# Swapping side chains on a transposase minibinder

The target was a protein annotated as a transposase, possibly just one domain of it. Its binding site combined a helical face, bearing both hydrophobic and charged side chains, with nearby loops.

Target sequence: MAQAPKNVEVRLKLPMLEIAGSWEPNDAERRAAWELYVELITRVSVVPLREDEGLLREALTSLYSLFGTTREILRRHGPQIAEPKRNGEYNFGYLAVAMLNYGVRPLLAAWHPALEDWESRRPADRSLRDHERAWPQSAQLRTALNDTRRILAAYADLLATACGVPNLLGAYPNPRS

Starting 71-residue minibinder: QSLSKEQVKALFAKLASTLTEEERKDLLDMRDDYFDALDDGDDGDGDSARDLFKRYMNRFFNRLLERRARQ

Structure prediction before any mutation:
Amino acid sequence: MAQAPKNVEVRLKLPMLEIAGSWEPNDAERRAAWELYVELITRVSVVPLREDEGLLREALTSLYSLFGTTREILRRHGPQIAEPKRNGEYNFGYLAVAMLNYGVRPLLAAWHPALEDWESRRPADRSLRDHERAWPQSAQLRTALNDTRRILAAYADLLATACGVPNLLGAYPNPRS
Amino acid sequence: QSLSKEQVKALFAKLASTLTEEERKDLLDMRDDYFDALDDGDDGDGDSARDLFKRYMNRFFNRLLERRARQ
Repeated sequence: MAQAPKNVEVRLKLPMLEIAGSWEPNDAERRAAWELYVELITRVSVVPLREDEGLLREALTSLYSLFGTTREILRRHGPQIAEPKRNGEYNFGYLAVAMLNYGVRPLLAAWHPALEDWESRRPADRSLRDHERAWPQSAQLRTALNDTRRILAAYADLLATACGVPNLLGAYPNPRS
Repeated sequence: QSLSKEQVKALFAKLASTLTEEERKDLLDMRDDYFDALDDGDDGDGDSARDLFKRYMNRFFNRLLERRARQ
């Protein structure tokens, strides 16, 4: 009978940090991982979007809110999810904090102020969507968001593995192919 | 951040494919309860639908762990 693996191989390439090694999740860690996993698979910042879908503002807001969500998960599940392992391998707490600080924070630091400045210049007769499309930096932010999305998808895959479930990010219907 | 009914159905179907018959029954009961609660709430708020989905998925996972611990 297939169950959650006892040992999970970790390989995450974050900006300025590579995490490679093993993780032996306990049950508290699996429950925390599940909660964060469900958060990730339901967010616009992780779910693939077509180029002309959604708002860049919504993607940034979703990424920003991950800090609060992750902090709440860490608080509710207690210190067991961040305790050092016997052989110095990873734990859920370390992986979650590393993802936020190295995977997400750099994008937000660069792009939140830049988009906010552009938004302050929107003419009254222009929609939010059209104004984002008119932004000269819109393609650069979309590329940065796609890079971050790939990192979060790899993180979500790690969490799904720790929980013993399939990665659900690719489950959407695709009527065009 | 809306979560469409089609996306939710696809997520439940994919998860169900990896479960035992008893685990799948639990999941499908949770799916039906989710959609019943979503229809009863009927405010159209995507955050509300997403929060409800998270609640039912967490409840399912806790049940899954309990079942597997008894084996």

The binder's third helix lay along target residues Arg30 to Thr42, and its first helix met the target's Val165 to Tyr172 stretch. All structures and effects here were computed: a model's assessment of the interface, with no experiment, decided each outcome. Every variant was built on, and compared with, the best design so far. Swapped residues always belong to the binder, and the partners they touch belong to the target.

1. F61R replaced a third-helix phenylalanine nestled among the target's Arg30, Arg31, Trp34 and Cys163. The predicted loss was large, and the model could not settle on a bound arrangement. The swap probably cost aromatic packing while bringing a positive charge beside two target arginines.

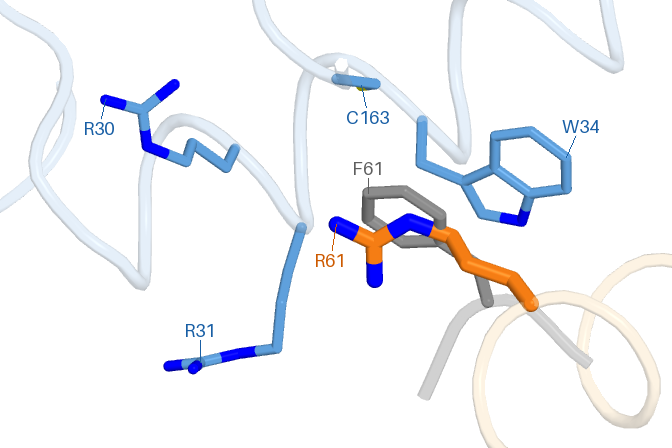
F61R beside target Arg30, Arg31, Trp34 and Cys163, with the old side chain gray, the new one orange and target residues blue. Here and below, any dashes link polar atoms that lie close in one sampled model; a bond that most other predictions lack is treated as absent in the text.

2. A10M lengthened a first-helix residue that only grazed target Ala171. Predicted binding was essentially unchanged. Methionine reached Ala171 and Pro173, but extra contact at this apparent edge of the site seemed to count for little.

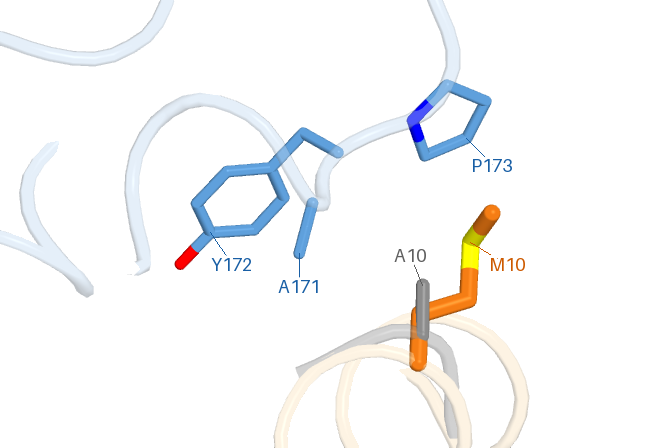
A10M with target Ala171, Tyr172 and Pro173.

3. L65P and R68M altered the end of the third helix, where the leucine leaned on target Arg31 and the arginine on Gln3. The predicted effect was negative. Pro65 made no lasting contact, and Met68 lay against Arg31 instead. Proline may have distorted the helix, though either swap could have been responsible.

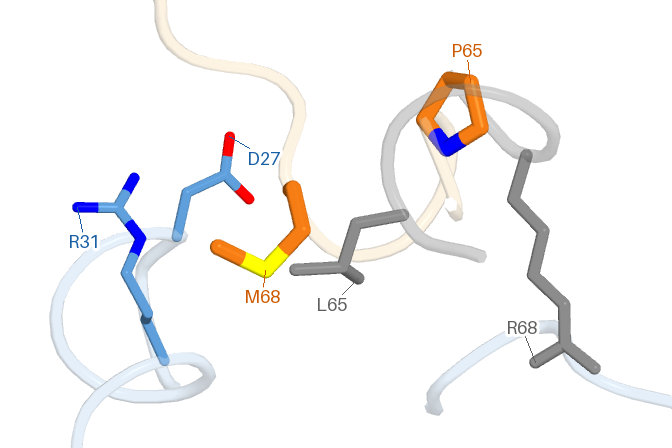
L65P and R68M near target Asp27 and Arg31, with the old binder overlaid on the new pose.

4. E6D shortened a first-helix residue that made no regular contact, while Q71V changed the last residue, which brushed target Met1 and Gln3. The model saw little difference. Neither new side chain engaged the target, so there was presumably little at stake.

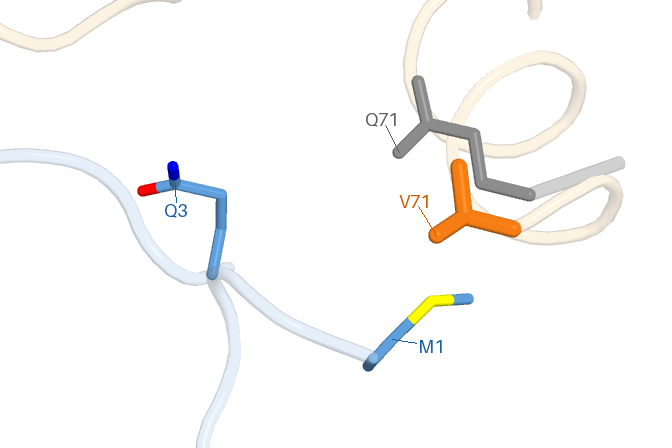
Q71V with target Met1 and Gln3.

5. Q1F and A10G replaced a glutamine hydrogen-bonded to the backbone of target Val44 and the alanine skimming Ala171. The predicted effect was neutral. Phe1 rested on Thr42, Gly10 still skimmed Ala171, and binder Lys14 lost touch with that residue. These peripheral contacts appeared negotiable.

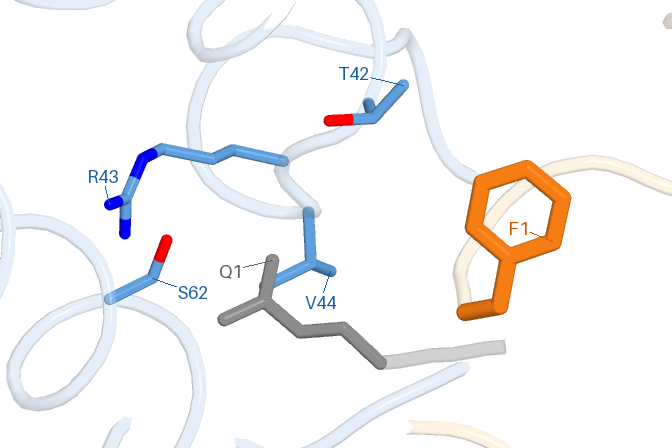
Q1F with target Thr42, Arg43, Val44 and Ser62.

6. M57Y put a ring in place of a third-helix methionine that sat against target Trp34 and Val38, its backbone hydrogen-bonded to Trp34. This variant was far less likely to bind, by the model, and yielded no reliable complex. A rigid tyrosine probably could not fit where the flexible methionine had.

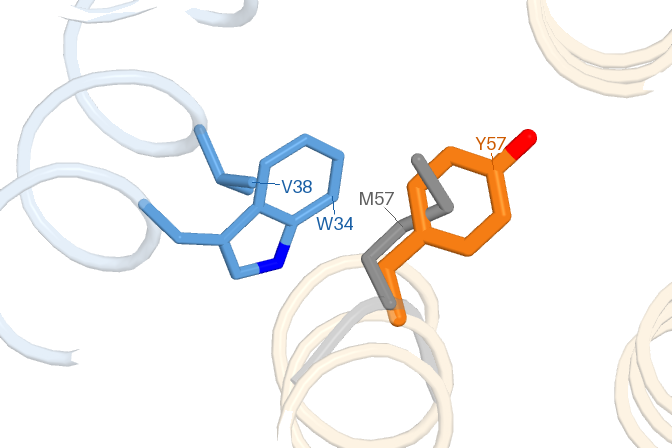
M57Y with target Trp34 and Val38.

7. T18S trimmed a first-helix residue touching target Pro166, and N62E changed a third-helix residue just within reach of Arg31. Together they were predicted to strengthen binding, and both were kept. Ser18 retained the Pro166 contact, Glu62 formed a salt bridge with Arg31, and binder Arg68 gained a hydrogen bond to the Gly164 backbone. The charge pair was the likeliest explanation, although neither swap was tested alone.

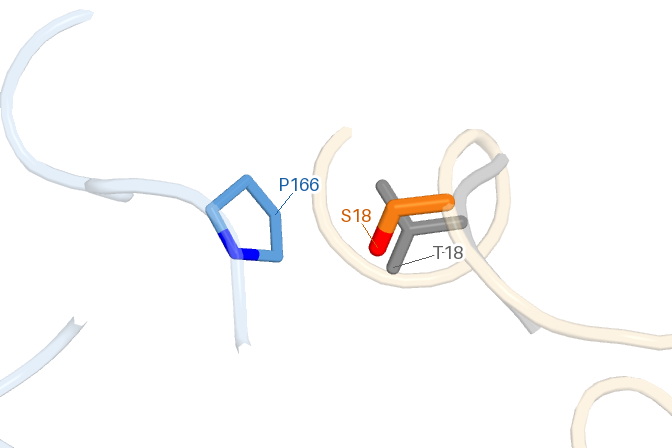
T18S with target Pro166.

8. K14P replaced a first-helix lysine lying across target Leu168 and Ala171. The predicted effect was strongly negative. Pro14 fell out of contact, and more distant interactions vanished too: binder Leu3 with Thr42, and binder Phe61 and Glu62 with Arg31. Proline lacks the backbone hydrogen a helix needs, so it may have bent the helix and shifted the whole binder.

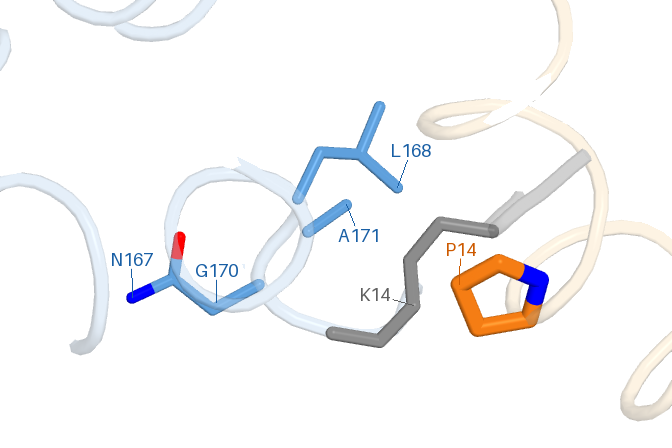
K14P with target Asn167, Leu168, Gly170 and Ala171.

9. F61L exchanged the ring among target Arg30, Arg31, Trp34 and Cys163 for a smaller hydrophobic group. It was predicted to diminish binding sharply. Leucine reached only Trp34, and binder Leu15, Glu62 and Arg68 also lost contacts. Hydrophobicity alone seemed insufficient, as the pocket apparently needed a broad, flat ring.

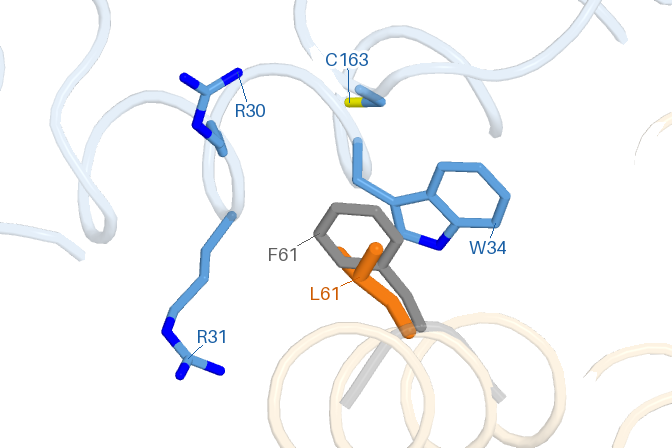
F61L with target Arg30, Arg31, Trp34 and Cys163.

10. R68Q and Q71L changed the binder's far end. The arginine had touched target Gln3 and hydrogen-bonded to the backbones of Ala2 and Gly164, while the glutamine bonded to Gln3. The result was a predicted loss. Gln68 only brushed the target's first residues and Leu71 drifted free. New contacts from binder Leu3 and Leu19 apparently did not make up for the missing hydrogen bonds.

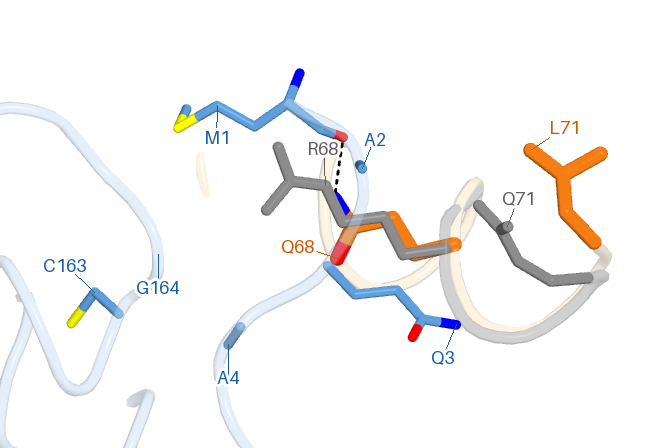
R68Q and Q71L with target Met1, Ala2, Gln3, Ala4, Cys163 and Gly164.

11. L15N, F61Q and R68K came together. The leucine had covered target Val165, Pro166 and Leu168, the phenylalanine had filled the pocket by Trp34, and the arginine had bonded to Ala2 and Gly164. The model rated binding much less likely and found no trustworthy placement. Losing the ring might have sufficed, given the earlier swaps there, but a polar residue at 15 probably also suited its hydrophobic surroundings poorly.

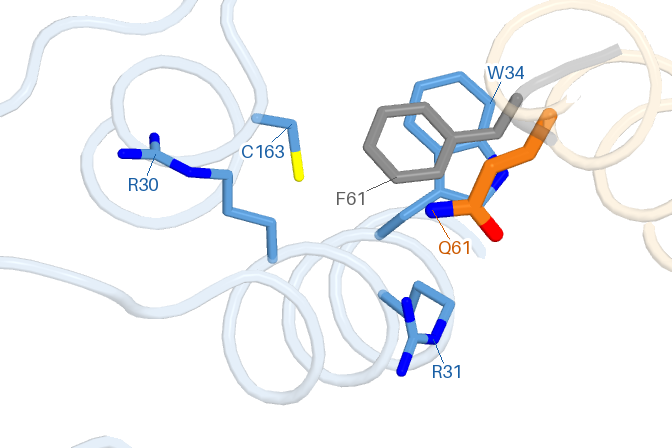
F61Q with target Arg30, Arg31, Trp34 and Cys163.

12. L11M changed a first-helix leucine in contact with target Leu168 and Tyr172. This brought a predicted gain and was carried forward. Methionine held both partners and also reached Ile41, although binder Leu3 let go of Thr42. The longer, unbranched side chain likely filled this hydrophobic patch better.

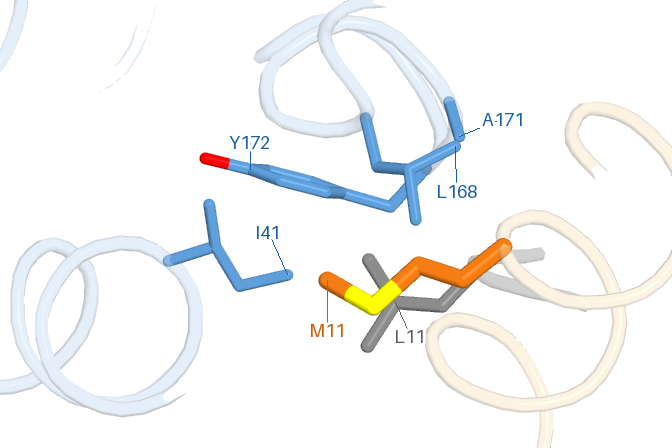
L11M with target Ile41, Leu168, Ala171 and Tyr172.

13. R50E and K54Y removed two positive charges from the third helix. The arginine had sat on target Thr42, near the like-charged Arg43, and the lysine had lain over Val38 and formed a salt bridge with Glu39. Binding was predicted to weaken greatly. Glu50 still touched Thr42, and Tyr54 met Glu35, Val38 and Glu39, hydrogen-bonding to Glu35, but the salt bridge was gone. This acidic patch probably preferred a positive partner.

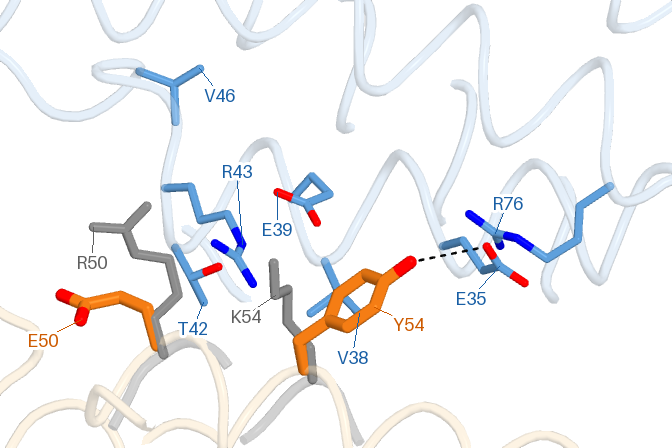
R50E and K54Y with target Glu35, Val38, Glu39, Thr42 and Arg43.

14. K14L replaced the lysine that touched target Leu168 and Ala171 and bonded to the Asn167 backbone. With it came D47E, at a position out of contact, and F61Y, in the pocket by Trp34. Predicted binding held level. Leu14 rested on Pro166 and Leu168, while Glu47 stayed clear. Tyr61 gave up Arg31 but kept the other pocket contacts and hydrogen-bonded to the Cys163 backbone. Position 14 thus seemed to accept another helix-friendly residue, and position 61 another ring.

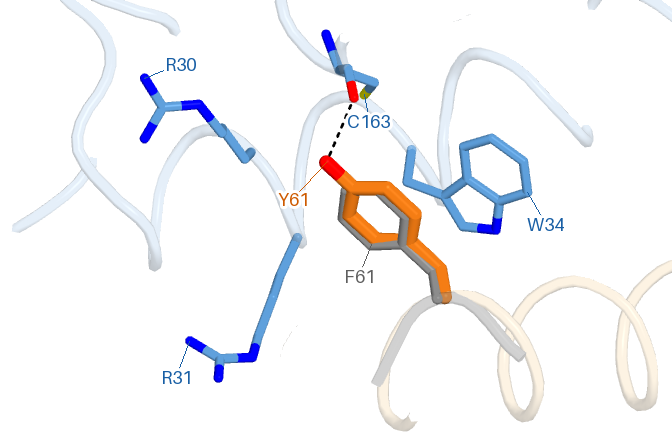
F61Y with target Arg30, Arg31, Trp34 and Cys163.

15. K54R, N58D and E62N altered third-helix residues that formed, respectively, a salt bridge with target Glu39, a hydrogen bond to Trp34 and a salt bridge with Arg31. A large predicted loss followed. Arg54 preserved its bridge and Asp58 its hydrogen bond, but the aspartate sat near the like-charged Glu35, and Asn62 hardly reached Arg31. Added repulsion and lost attraction plausibly combined.

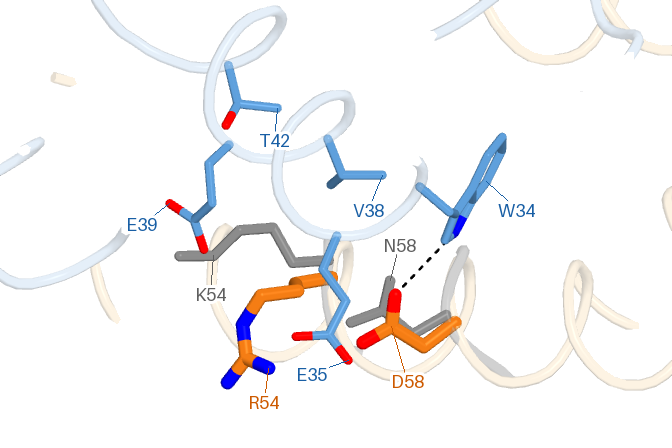
K54R and N58D with target Trp34, Glu35, Val38, Glu39 and Thr42.

16. L52T changed a third-helix leucine with no regular target partner, and F61Y again modified the ring beside Trp34. The model registered no real change. Thr52 stayed out of contact, Tyr61 bonded to the Cys163 backbone, and binder Gln1 and Leu3 picked up Val44 and Thr42. The tyrosine's hydrogen bond may simply have offset its lost Arg31 contact.

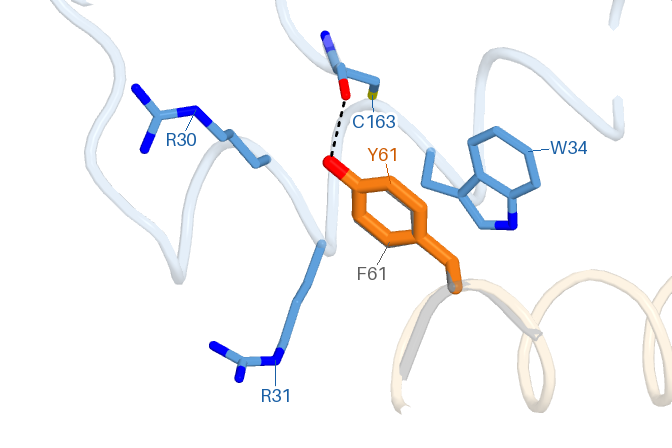
F61Y among target Arg30, Arg31, Trp34 and Cys163.

17. E23V in the second helix and R70A in the third replaced residues that had no persistent target contact, and F61Y once more changed the pocket ring. The trio was predicted to boost binding and was adopted. Val23 reached target Met1, Tyr61 bonded to Cys163, and Ala70 remained unengaged. Binder Arg68 added a backbone hydrogen bond to Gln3, Gln1 and Leu3 gained contacts, and Met11 lost Tyr172. Since earlier tyrosine variants were neutral, a better hold on the target's N-terminus may have mattered, but no swap was isolated.

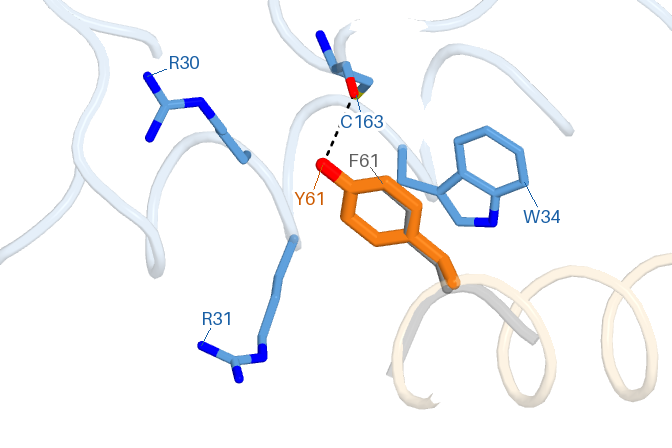
F61Y next to target Arg30, Arg31, Trp34 and Cys163.

18. L3F enlarged a loop residue resting on target Thr42, alongside S48T and L52T, both at third-helix positions out of contact. The variant was less likely to bind, by the model. Phe3 added Tyr172 and both threonines stayed clear. Binder Gln7, Met11 and Lys14 gained contacts, while Gln1, Leu15 and Phe53 lost Val44, Val165 and Val38, respectively. The ring may have nudged the binder, but these mixed changes gave no clear explanation.

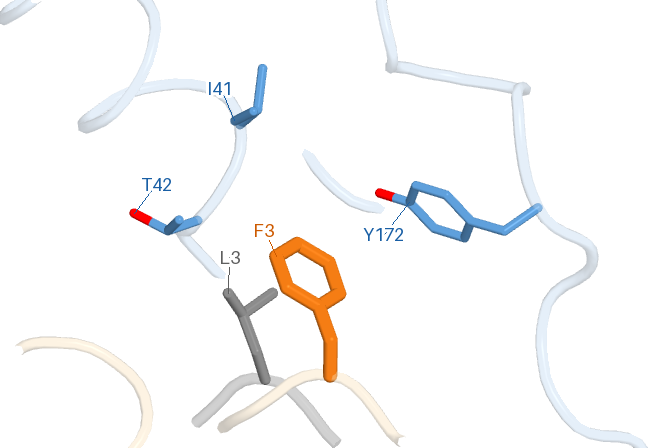
L3F with target Ile41, Thr42 and Tyr172.

The best design overall was variant 17, carrying L11M, T18S, E23V, F61Y, N62E and R70A. Its modelled interface was confident, and it was predicted to bind far better than the starting design.

Final sequence: QSLSKEQVKAMFAKLASSLTEEVRKDLLDMRDDYFDALDDGDDGDGDSARDLFKRYMNRFYERLLERRAAQ

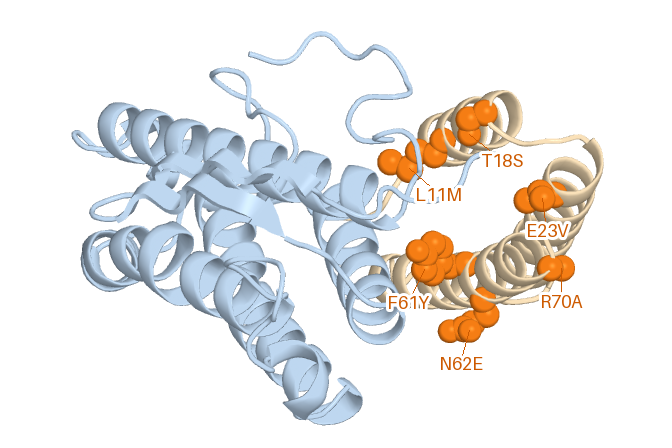
The final complex, with the target pale blue, the binder pale orange and side chains that differ from the start as orange spheres.

## What the predictions favored

The predictions favored an aromatic ring, phenylalanine or tyrosine, at binder position 61, against target Arg30, Trp34 and Cys163. Methionine suited position 57, beside Trp34 and Val38, and position 11, beside Ile41 and Leu168. Binder Leu15 supplied hydrophobic cover for Val165, Pro166 and Leu168.

Around that core, the favored designs matched the target's charges, with positive residues at binder positions 50 and 54 near Glu39, neutral Asn58 near Glu35, and Glu62 facing Arg31. They also kept binder Arg68 bonded to the target backbone at Ala2 and Gly164. These preferences were less certain, because they came from combined swaps.

The changes to avoid, by the model, were losing the ring at 61, forcing tyrosine into 57, putting proline in the contacting helices, and placing acids near target Glu35 and Glu39. Binder positions 6, 10 and 47 tolerated the swaps tried, and extra contacts alone did not guarantee a predicted gain.